# Fitting a nanobody to the sheet of a DUF4783 domain

An exposed beta sheet poses a mixed chemical problem. Its hydrophobic side chains lie beside polar and charged ones, so a binder must cover the former without stripping the latter of partners. The target here, a DUF4783 domain-containing protein from Bacteroidota, presented such a surface.

Target sequence: MKTRLIISTIIISFSISLHAQDSDQVMSQIKAAIKSMNASALASHFSDRIDLETPGIDGSYSKNQAEVIINDFFKKEPLKSFTINHQGSSNDGSKYMIGTYINKSDKEYRVYILIKISGDNFKINQLQFEED

Starting nanobody: QVQLVESGGGLVRTGGSLRLSCAASGSISKFYVTKWYRQAPGLQREWIATIISKGITMYASSVEGRFTGSRENEETVYLYLNNLEPEDTAVYYCEVIFLKTGERYWGQGTQVTVSS

This is the structural model for those sequences.
């Protein structure tokens, strides 16, 4: 008779909770969230207040309000393709991505994403889906 | 053919203001980014601002709070220079990056001189 308690060391993933995310990883996760039309995954990267623009909506919102707005956008504008055309950074550590969102009706949106450092993490500070 | 023209430079006293413009002409996509740089005599060219969209701009710490960029229309980007100091004396350049082609264009520069 032997104990199986050694296998429970798999749960020692508590060390994951404290390390800062790499900016490249965060940008990749943001791209993936948009490509999958996953409002919850995208909103997990929002700052507590975010400047958000979608068709007919332009303002400053809480993370939870912005998640609802983005989910509605994905439902009304289902994705055909999303590509990143350009990304860059500035000396203050801010990052940005600029892309093209084409819906299933071939309507094209320019997507602008501003990402700022907040503590140890990168958070989306501004997000815009601008009609052509 | 795309051509860029910076304008709005000049001589101004300390504490003064100027509005620079970067005007693009020719066959122009509206999908572009504008960057502003400056070069003081004897120094390297310094990035100072990036204007991505109507509401998304970024600034170097040396000018943040004093300089404001805006995109007024498809062809013109402005840089408002406020509370100018002699250290702001430089030739100011815009760079436009067209996002679907990756093509980059530079203007010839506009001189800003701030007297004490």
């Amino acid at each position: 008779m032997k104990t199986r308690l050694i296998i429970s060391t798999i749960i020692i993933s508590f060390s994951i909770s404290l390390h800062a995310q790499d900016s490249d990883q965060v940008m990749s996760q943001i791209k993936a969230a948009i490509k999958s039309m996953n409002a919850s995954a995208l909103a997990s990267h929002f700052s507590d207040r975010i400047d958000l623009e979608t068709p007919g909506i332009d303002g400053s919102y809480s993370k939870n309000q912005a998640e609802v707005i983005i989910n509605d956008f994905f439902k009304k504008e289902p994705l055909k393709s999303f590509t990143i055309n350009h990304q860059g950074s500035s000396n203050d550590g801010s990052k940005y991505m600029i892309g093209t969102y084409i819906n299933k009706s071939d309507k094209e949106y320019r997507v602008y994403i501003l990402i700022k450092i907040s503590g140890d993490n990168f958070k989306i500070n501004q997000l815009q889906f601008e009609e052509d | 053919q795309v051509q860029l023209v910076e304008s709005g430079g000049g001589l101004v006293r300390t504490g003064g203001s100027l509005r620079l413009s970067c005007a693009a002409s020719g066959s122009i996509s509206k999908f572009y980014v504008t960057k502003w740089y400056r070069q003081a005599p004897g120094l390297q060219r310094e990035w100072i601002a990036t204007i991505i969209s109507k509401g998304i701009t970024m600034y170097a710490s040396s000018v943040e709070g004093r300089f404001t960029g805006s995109r007024e229309n498809e062809e013109t980007v402005y840089l408002y220079l406020n509370n100018l100091e002699p250290e702001d004396t430089a030739v100011y350049y815009c760079e436009v990056i067209f996002l679907k082609t990756g093509e980059r264009y530079w203007g010839q520069g506009t001189q800003v001189t701030v007297s004490s």

Every structure, gain, loss and tie described here was a computational estimate rather than a measurement. Each round mutated the parent, the best design up to that point. Numbering runs sequentially along each chain and follows no antibody scheme.

## The hydrophobic patch and its flanks

Round 1 tested Phe31Leu/Thr50Phe/Gly55Phe/Ile56Asp. In the binder, Phe31 lay against target Asn85, Ile98 and Arg110, and Thr50 against target Tyr96. Gly55 grazed target Gln126 and Gln128, which Ile56 covered along with Tyr112 and Leu114. The mutations produced weaker predicted binding. No reliable pose emerged, though placing a carboxylate on a hydrophobic patch was a plausible cost.

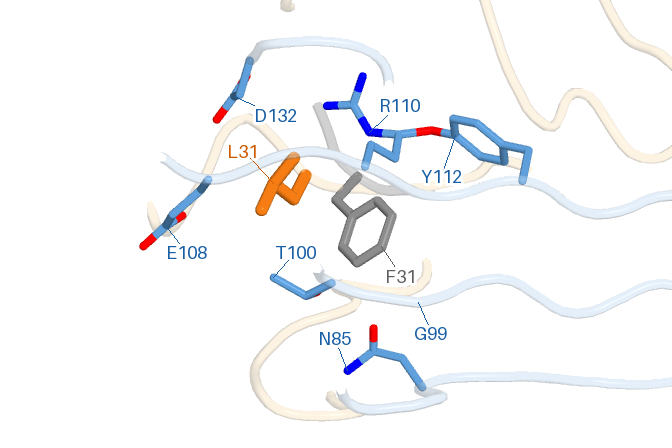
Phe31Leu is shown near target Asn85 and Arg110, with the old side chain gray, the new one orange and target residues blue. Each close-up shows one of several predicted models, with close polar atoms joined by dashes; only those that persist from model to model count as bonds in the text.

Round 2, Phe31Tyr/Ile97Ser, altered the same phenylalanine and an isoleucine that brushed target His86. Predicted affinity stayed about level, and the parent was kept. Binder Tyr31 touched target Arg110 and hydrogen-bonded to Asp132, while Ser97 found no lasting partner. The new bond may have offset lost packing.

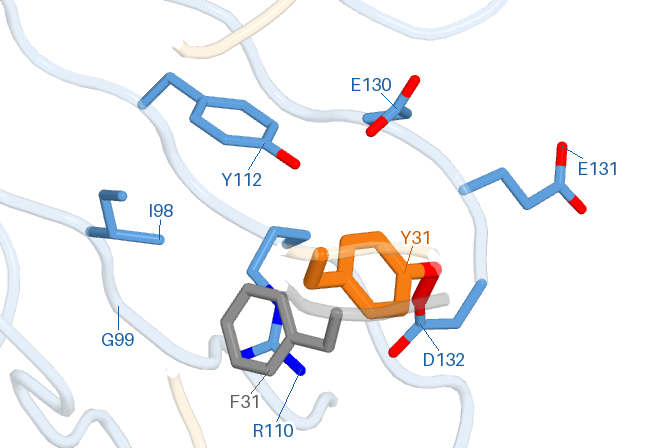
Phe31Tyr is shown with target Arg110 and Asp132.

Round 3 introduced Ser53Ile/Gly55Ala/Ile56Val/Leu99Met. Near binder Gly55 and Ile56, Ser53 had touched target Tyr112 and hydrogen-bonded to Gln128; in CDR3, Leu99 had rested on target His86 and Ile98. The variant was predicted to underperform the parent. Its placement was too uncertain to reveal why.

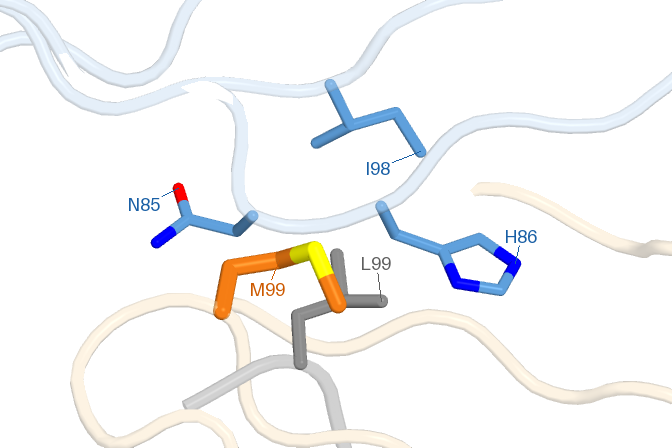
Leu99Met is shown with target Asn85, His86 and Ile98.

Round 4, Val33Leu/Thr50Tyr, enlarged a valine that skimmed target His86 and Ile98 and the threonine against target Tyr96. Taken together, the mutations appeared to disfavor modelled binding. Crowding was a possible cause, but no dependable pose supported it.

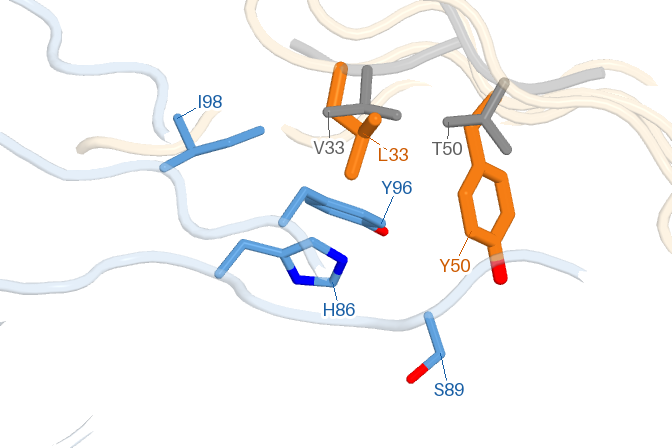
Val33Leu/Thr50Tyr is shown with target His86, Tyr96 and Ile98.

Round 5, Val33Leu/Ile56His, repeated the valine change and replaced the isoleucine over target Tyr112 and Leu114. Against the parent, it lost on predicted binding. The geometry was unresolved, so neither mutation could be singled out.

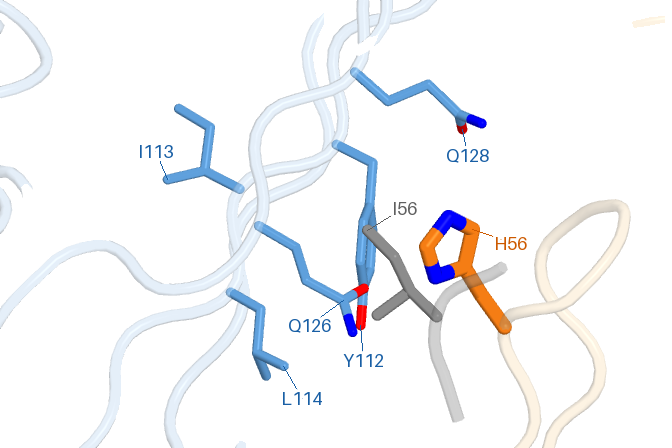
Ile56His is shown with target Tyr112, Leu114, Gln126 and Gln128.

Round 6, Ser53Leu/Leu99Thr, changed the serine bonded to target Gln128 and the leucine on target His86 and Ile98. The result was essentially unaltered computed binding, and the parent remained. Binder Leu53 met target Tyr112 without the hydrogen bond, and Thr99 retained only target Ile98. Neither lost contact seemed indispensable.

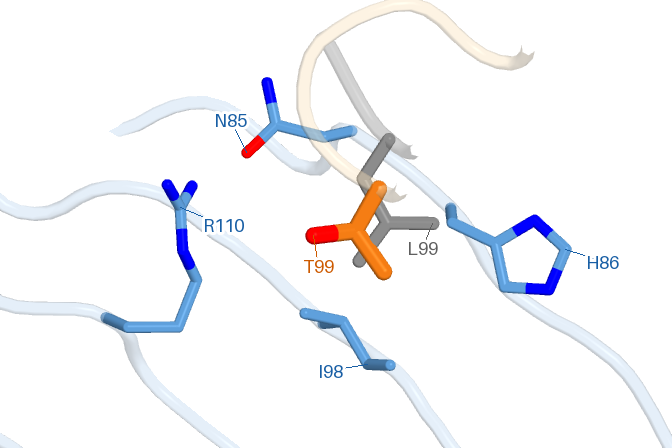
Leu99Thr is shown with target His86 and Ile98.

Round 7 tested Phe31Leu/Thr50Ile/Leu99Ser/Lys100Met. The first three positions had covered the region around target Tyr96 and Ile98, whereas the lysine scarcely reached target Thr100 and Glu108. Predicted affinity decreased relative to the parent. No trustworthy pose explained this, although every bulkier replacement of binder Thr50 had now accompanied a loss.

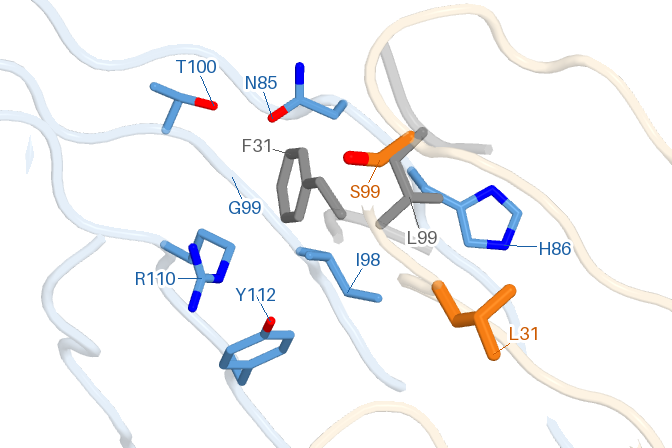
Phe31Leu and Leu99Ser, overlaid on the parent's pose, are shown with target Asn85, His86, Ile98 and Arg110.

Round 8, Phe31Tyr/Ile56Asn, revisited the ring beside target Arg110 and the isoleucine over target Leu114. With both in place, the binder fell below the parent in predicted binding and could not be placed confidently. Because Phe31Tyr had been tolerated in round 2, suspicion fell on Ile56Asn, which exchanged hydrocarbon for a polar amide.

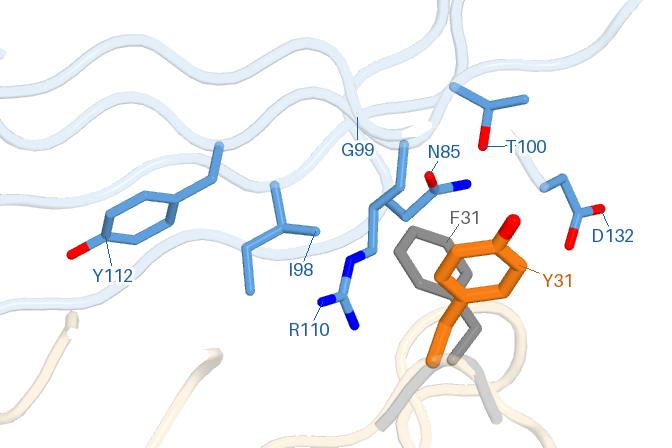
Phe31Tyr is shown with target Asn85, Ile98, Arg110 and Asp132.

## The polar and charged rim

Round 9 made Phe31Tyr/Ile52Phe/Ser53Lys/Gly55Arg, still on the starting design. Binder Ile52 had lain on target Tyr96, Ile98 and Tyr112, while the other positions bordered target Arg110 or Gln128. As a set, the mutations appeared neutral for modelled binding and were not kept.

Binder Lys53 formed a salt bridge with target Glu130, and Arg55 with target Glu53 and Asp58. However, Tyr31 leaned only on target Asp132, Phe52 kept only target Ile98, and Ile56 left target Leu114 and Gln126. Better charge pairing may have been paid for with poorer packing.

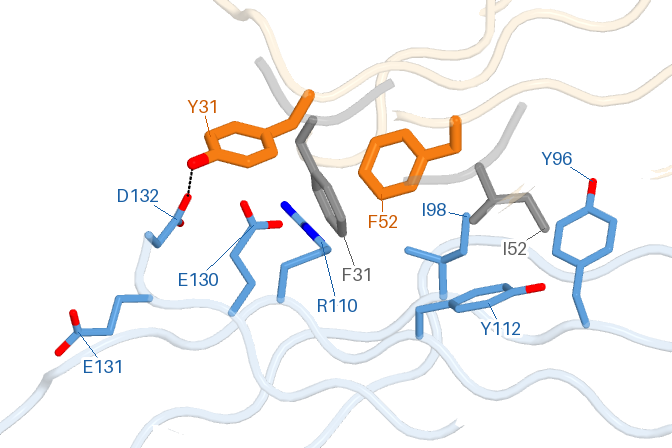
Phe31Tyr and Ile52Phe are shown with target Tyr96, Ile98, Tyr112 and Asp132.

Round 10, Ser53Thr/Ile97Tyr, changed the serine at target Tyr112 and Gln128 and the isoleucine just reaching target His86. It won on predicted binding and became the parent. Binder Thr53 preserved the serine's contacts, and Tyr97 settled against target His86. Binder Tyr32 replaced Phe31 against target Arg110, Val33 gained target Tyr96, and Leu99 left target Ile98. Adding bulk while retaining the hydroxyl at 53, or reaching farther from 97, could have supplied the benefit.

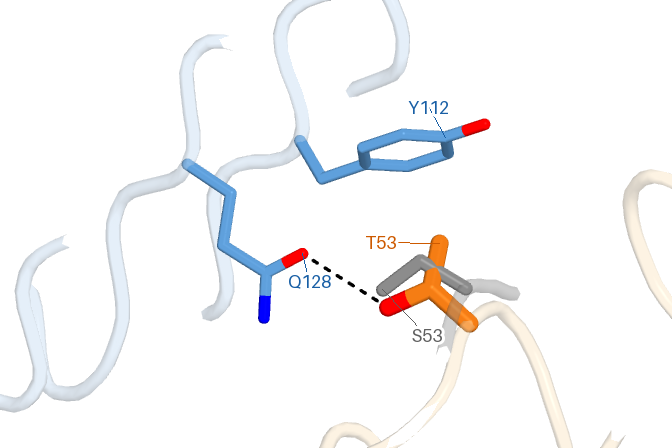
Ser53Thr is shown with target Tyr112 and Gln128.

Round 11 tested Tyr32Glu/Gly55Lys. The tyrosine had touched and hydrogen-bonded to target Arg110, and the glycine's backbone had bonded to target Gln126. The pair produced tighter predicted binding and was carried forward. Binder Glu32 formed a salt bridge with target Arg110, lay against Ile98 and Tyr112, and hydrogen-bonded to the latter. Lys55 kept the backbone bond and paired with target Asp58. Complementary charges probably helped, even though binder Lys30 now approached the similarly charged target Arg110.

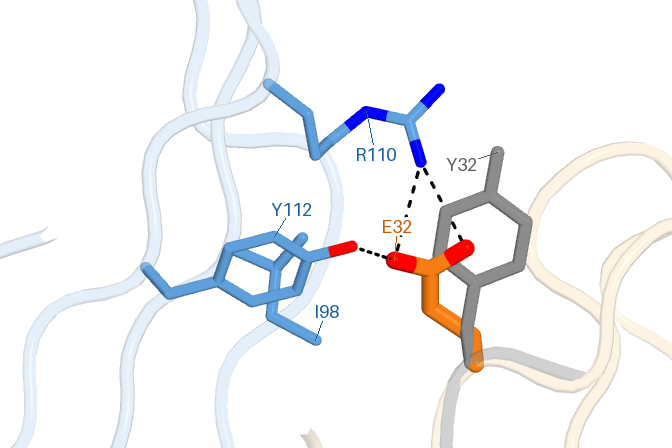
Tyr32Glu is shown with target Ile98, Arg110 and Tyr112.

Round 12, Lys55Arg/Arg104Ile, replaced the partner of target Asp58 and an arginine grazing target His86. Computed affinity was roughly maintained, and the parent stood. Binder Arg55 reproduced the salt bridge and backbone bond, suggesting that either cation served. Ile104 made no stable contact, and binder Thr53 and Ile56 lost some packing.

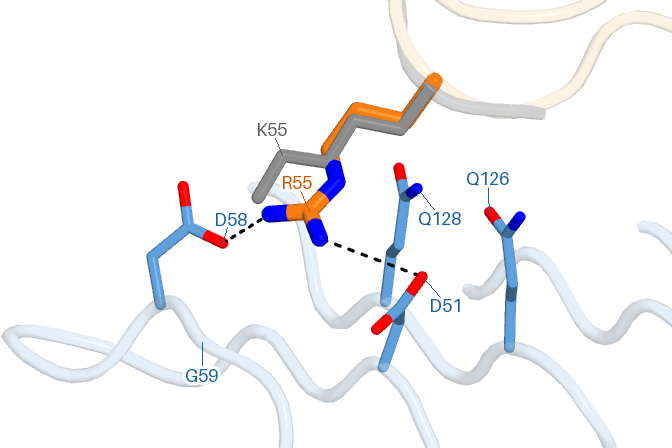
Lys55Arg is shown with target Asp58 and Gln126.

## Contacts across the strands

Round 13 tested Lys35Arg/Tyr97Leu. The lysine had bonded to the backbone of target Ser89, and the tyrosine had rested on target His86. This binder was predicted to underperform the parent. Both contacts survived, and Arg35 added a hydrogen bond to target Tyr96. Yet binder Glu32 lost its packing against target Tyr112, and Leu99 shifted from target Asn85 and Arg110 to His86. These indirect changes may have outweighed the added bond.

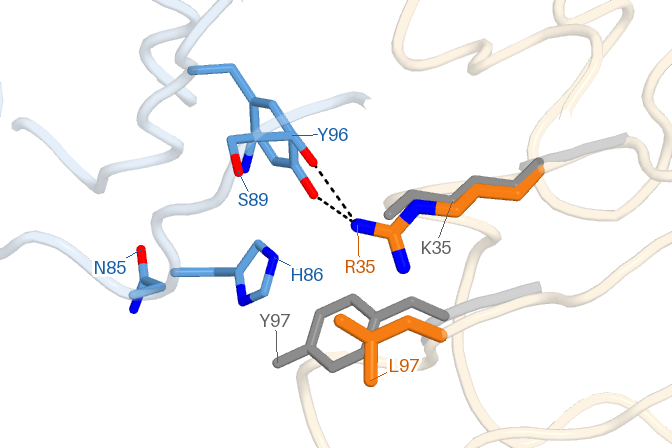
Lys35Arg/Tyr97Leu is shown with target His86, Ser89 and Tyr96.

Round 14, Lys55His/Leu99Trp, changed the lysine paired with target Asp58 and the leucine on target Asn85 and Arg110. Together they appeared to disfavor modelled binding strongly. Binder His55 offered target Asp58 a hydrogen bond instead of a salt bridge, Trp99 kept the leucine's partners, and Glu32 again lost packing against target Tyr112. Histidine, mostly uncharged at neutral pH, probably replaced lysine poorly, although tryptophan's bulk could also have contributed.

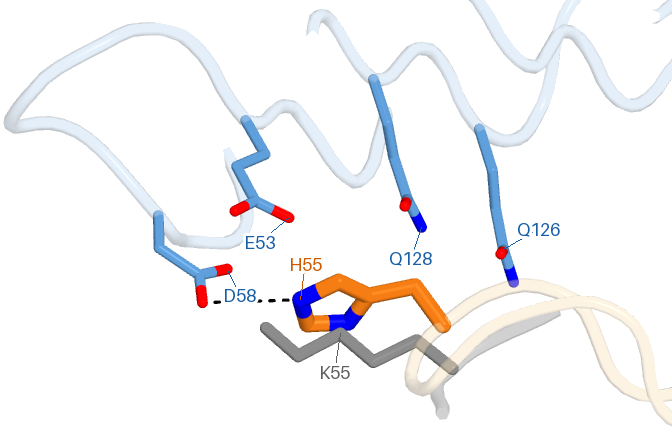
Lys55His is shown with target Asp58, Gln126 and Gln128.

Round 15, Glu32Pro/Ile56Val, altered the glutamate engaging target Arg110 and Tyr112 and the isoleucine spanning target Tyr112, Leu114, Gln126 and Gln128. Against the parent, it lost heavily on predicted binding. Binder Pro32 touched only target Ile98, while Val56 met target Leu114 and made a backbone bond to Gln126. Binder Lys30 also lost a hydrogen bond to target Tyr112. The missing salt bridge and reduced coverage were both plausible causes.

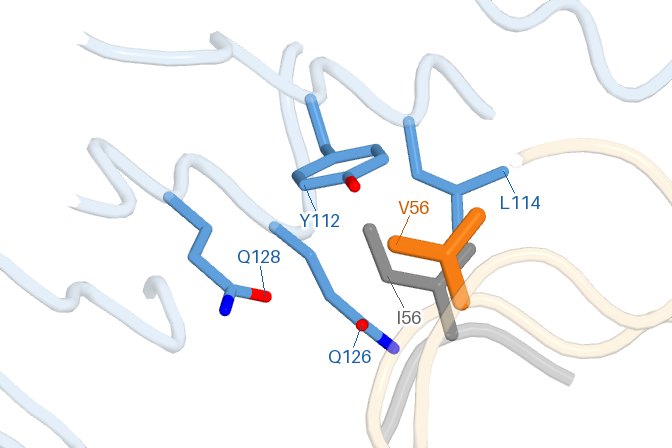
Ile56Val is shown with target Tyr112, Leu114, Gln126 and Gln128.

Round 16 tested Lys30Arg/Met58Ile/Glu103Arg/Arg104Asn. The lysine had bonded to target Tyr112 and Glu130 near Arg110, and the methionine had touched target Asp92, Ser94 and Leu114. Binder Glu103 had no steady partner, and Arg104 only brushed target His86. The mutations produced tighter predicted binding and were kept. Arg30 preserved the lysine's contacts, Ile58 lay against target Ser90 and Leu114, and neither Arg103 nor Asn104 engaged the target steadily. The less flexible isoleucine may have fitted better, but the contacts did not establish the cause.

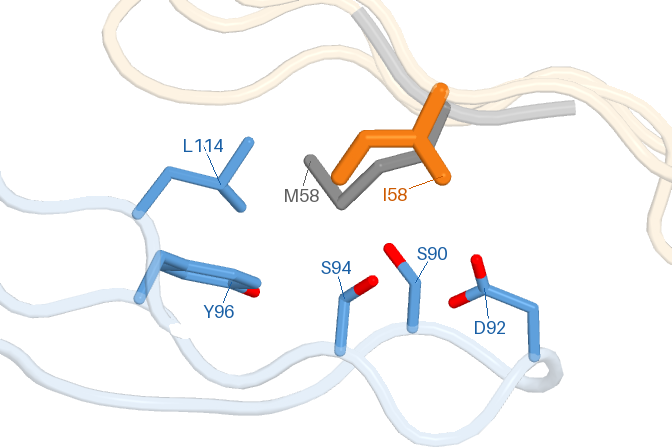
Met58Ile is shown with target Ser90, Asp92, Ser94 and Leu114.

## The assembled interface

The best design combined rounds 10, 11 and 16 as Lys30Arg/Tyr32Glu/Ser53Thr/Gly55Lys/Met58Ile/Ile97Tyr/Glu103Arg/Arg104Asn. It had a confidently modelled interface and was predicted to bind far better than the starting nanobody.

Final sequence: QVQLVESGGGLVRTGGSLRLSCAASGSISRFEVTKWYRQAPGLQREWIATIITKKITIYASSVEGRFTGSRENEETVYLYLNNLEPEDTAVYYCEVYFLKTGRNYWGQGTQVTVSS

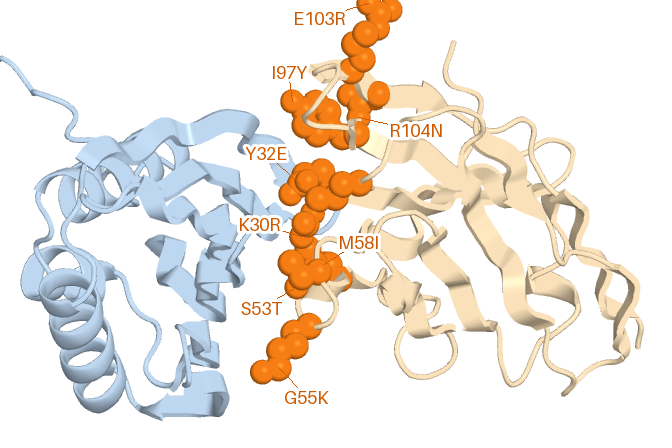
The final complex is shown with the target pale blue, the binder pale orange and the mutated side chains as orange spheres.

The predictions favored an aliphatic center, with binder Ile52, Ile56 and Ile58 covering the patch formed by target Tyr96, Tyr112 and Leu114. Around it they favored complementary charges: an acid at binder position 32 for target Arg110, lysine or arginine at 55 for target Asp58, and a cation at 30 which, like framework Arg71, paired with target Glu130. The preferred design also placed threonine at 53 by target Gln128 and an aromatic ring at 97 on target His86. It retained binder Lys35 at the backbone of target Ser89, and Trp47 over target Ser90 to Asp92.

The predictions disfavored designs that shortened binder Ile56 or made it polar, enlarged Val33 or Thr50, or removed the charge at 32 or 55. Because mutations were always combined, these preferences remained inferences. Overall, new salt bridges appeared most useful when the hydrophobic packing beside them survived.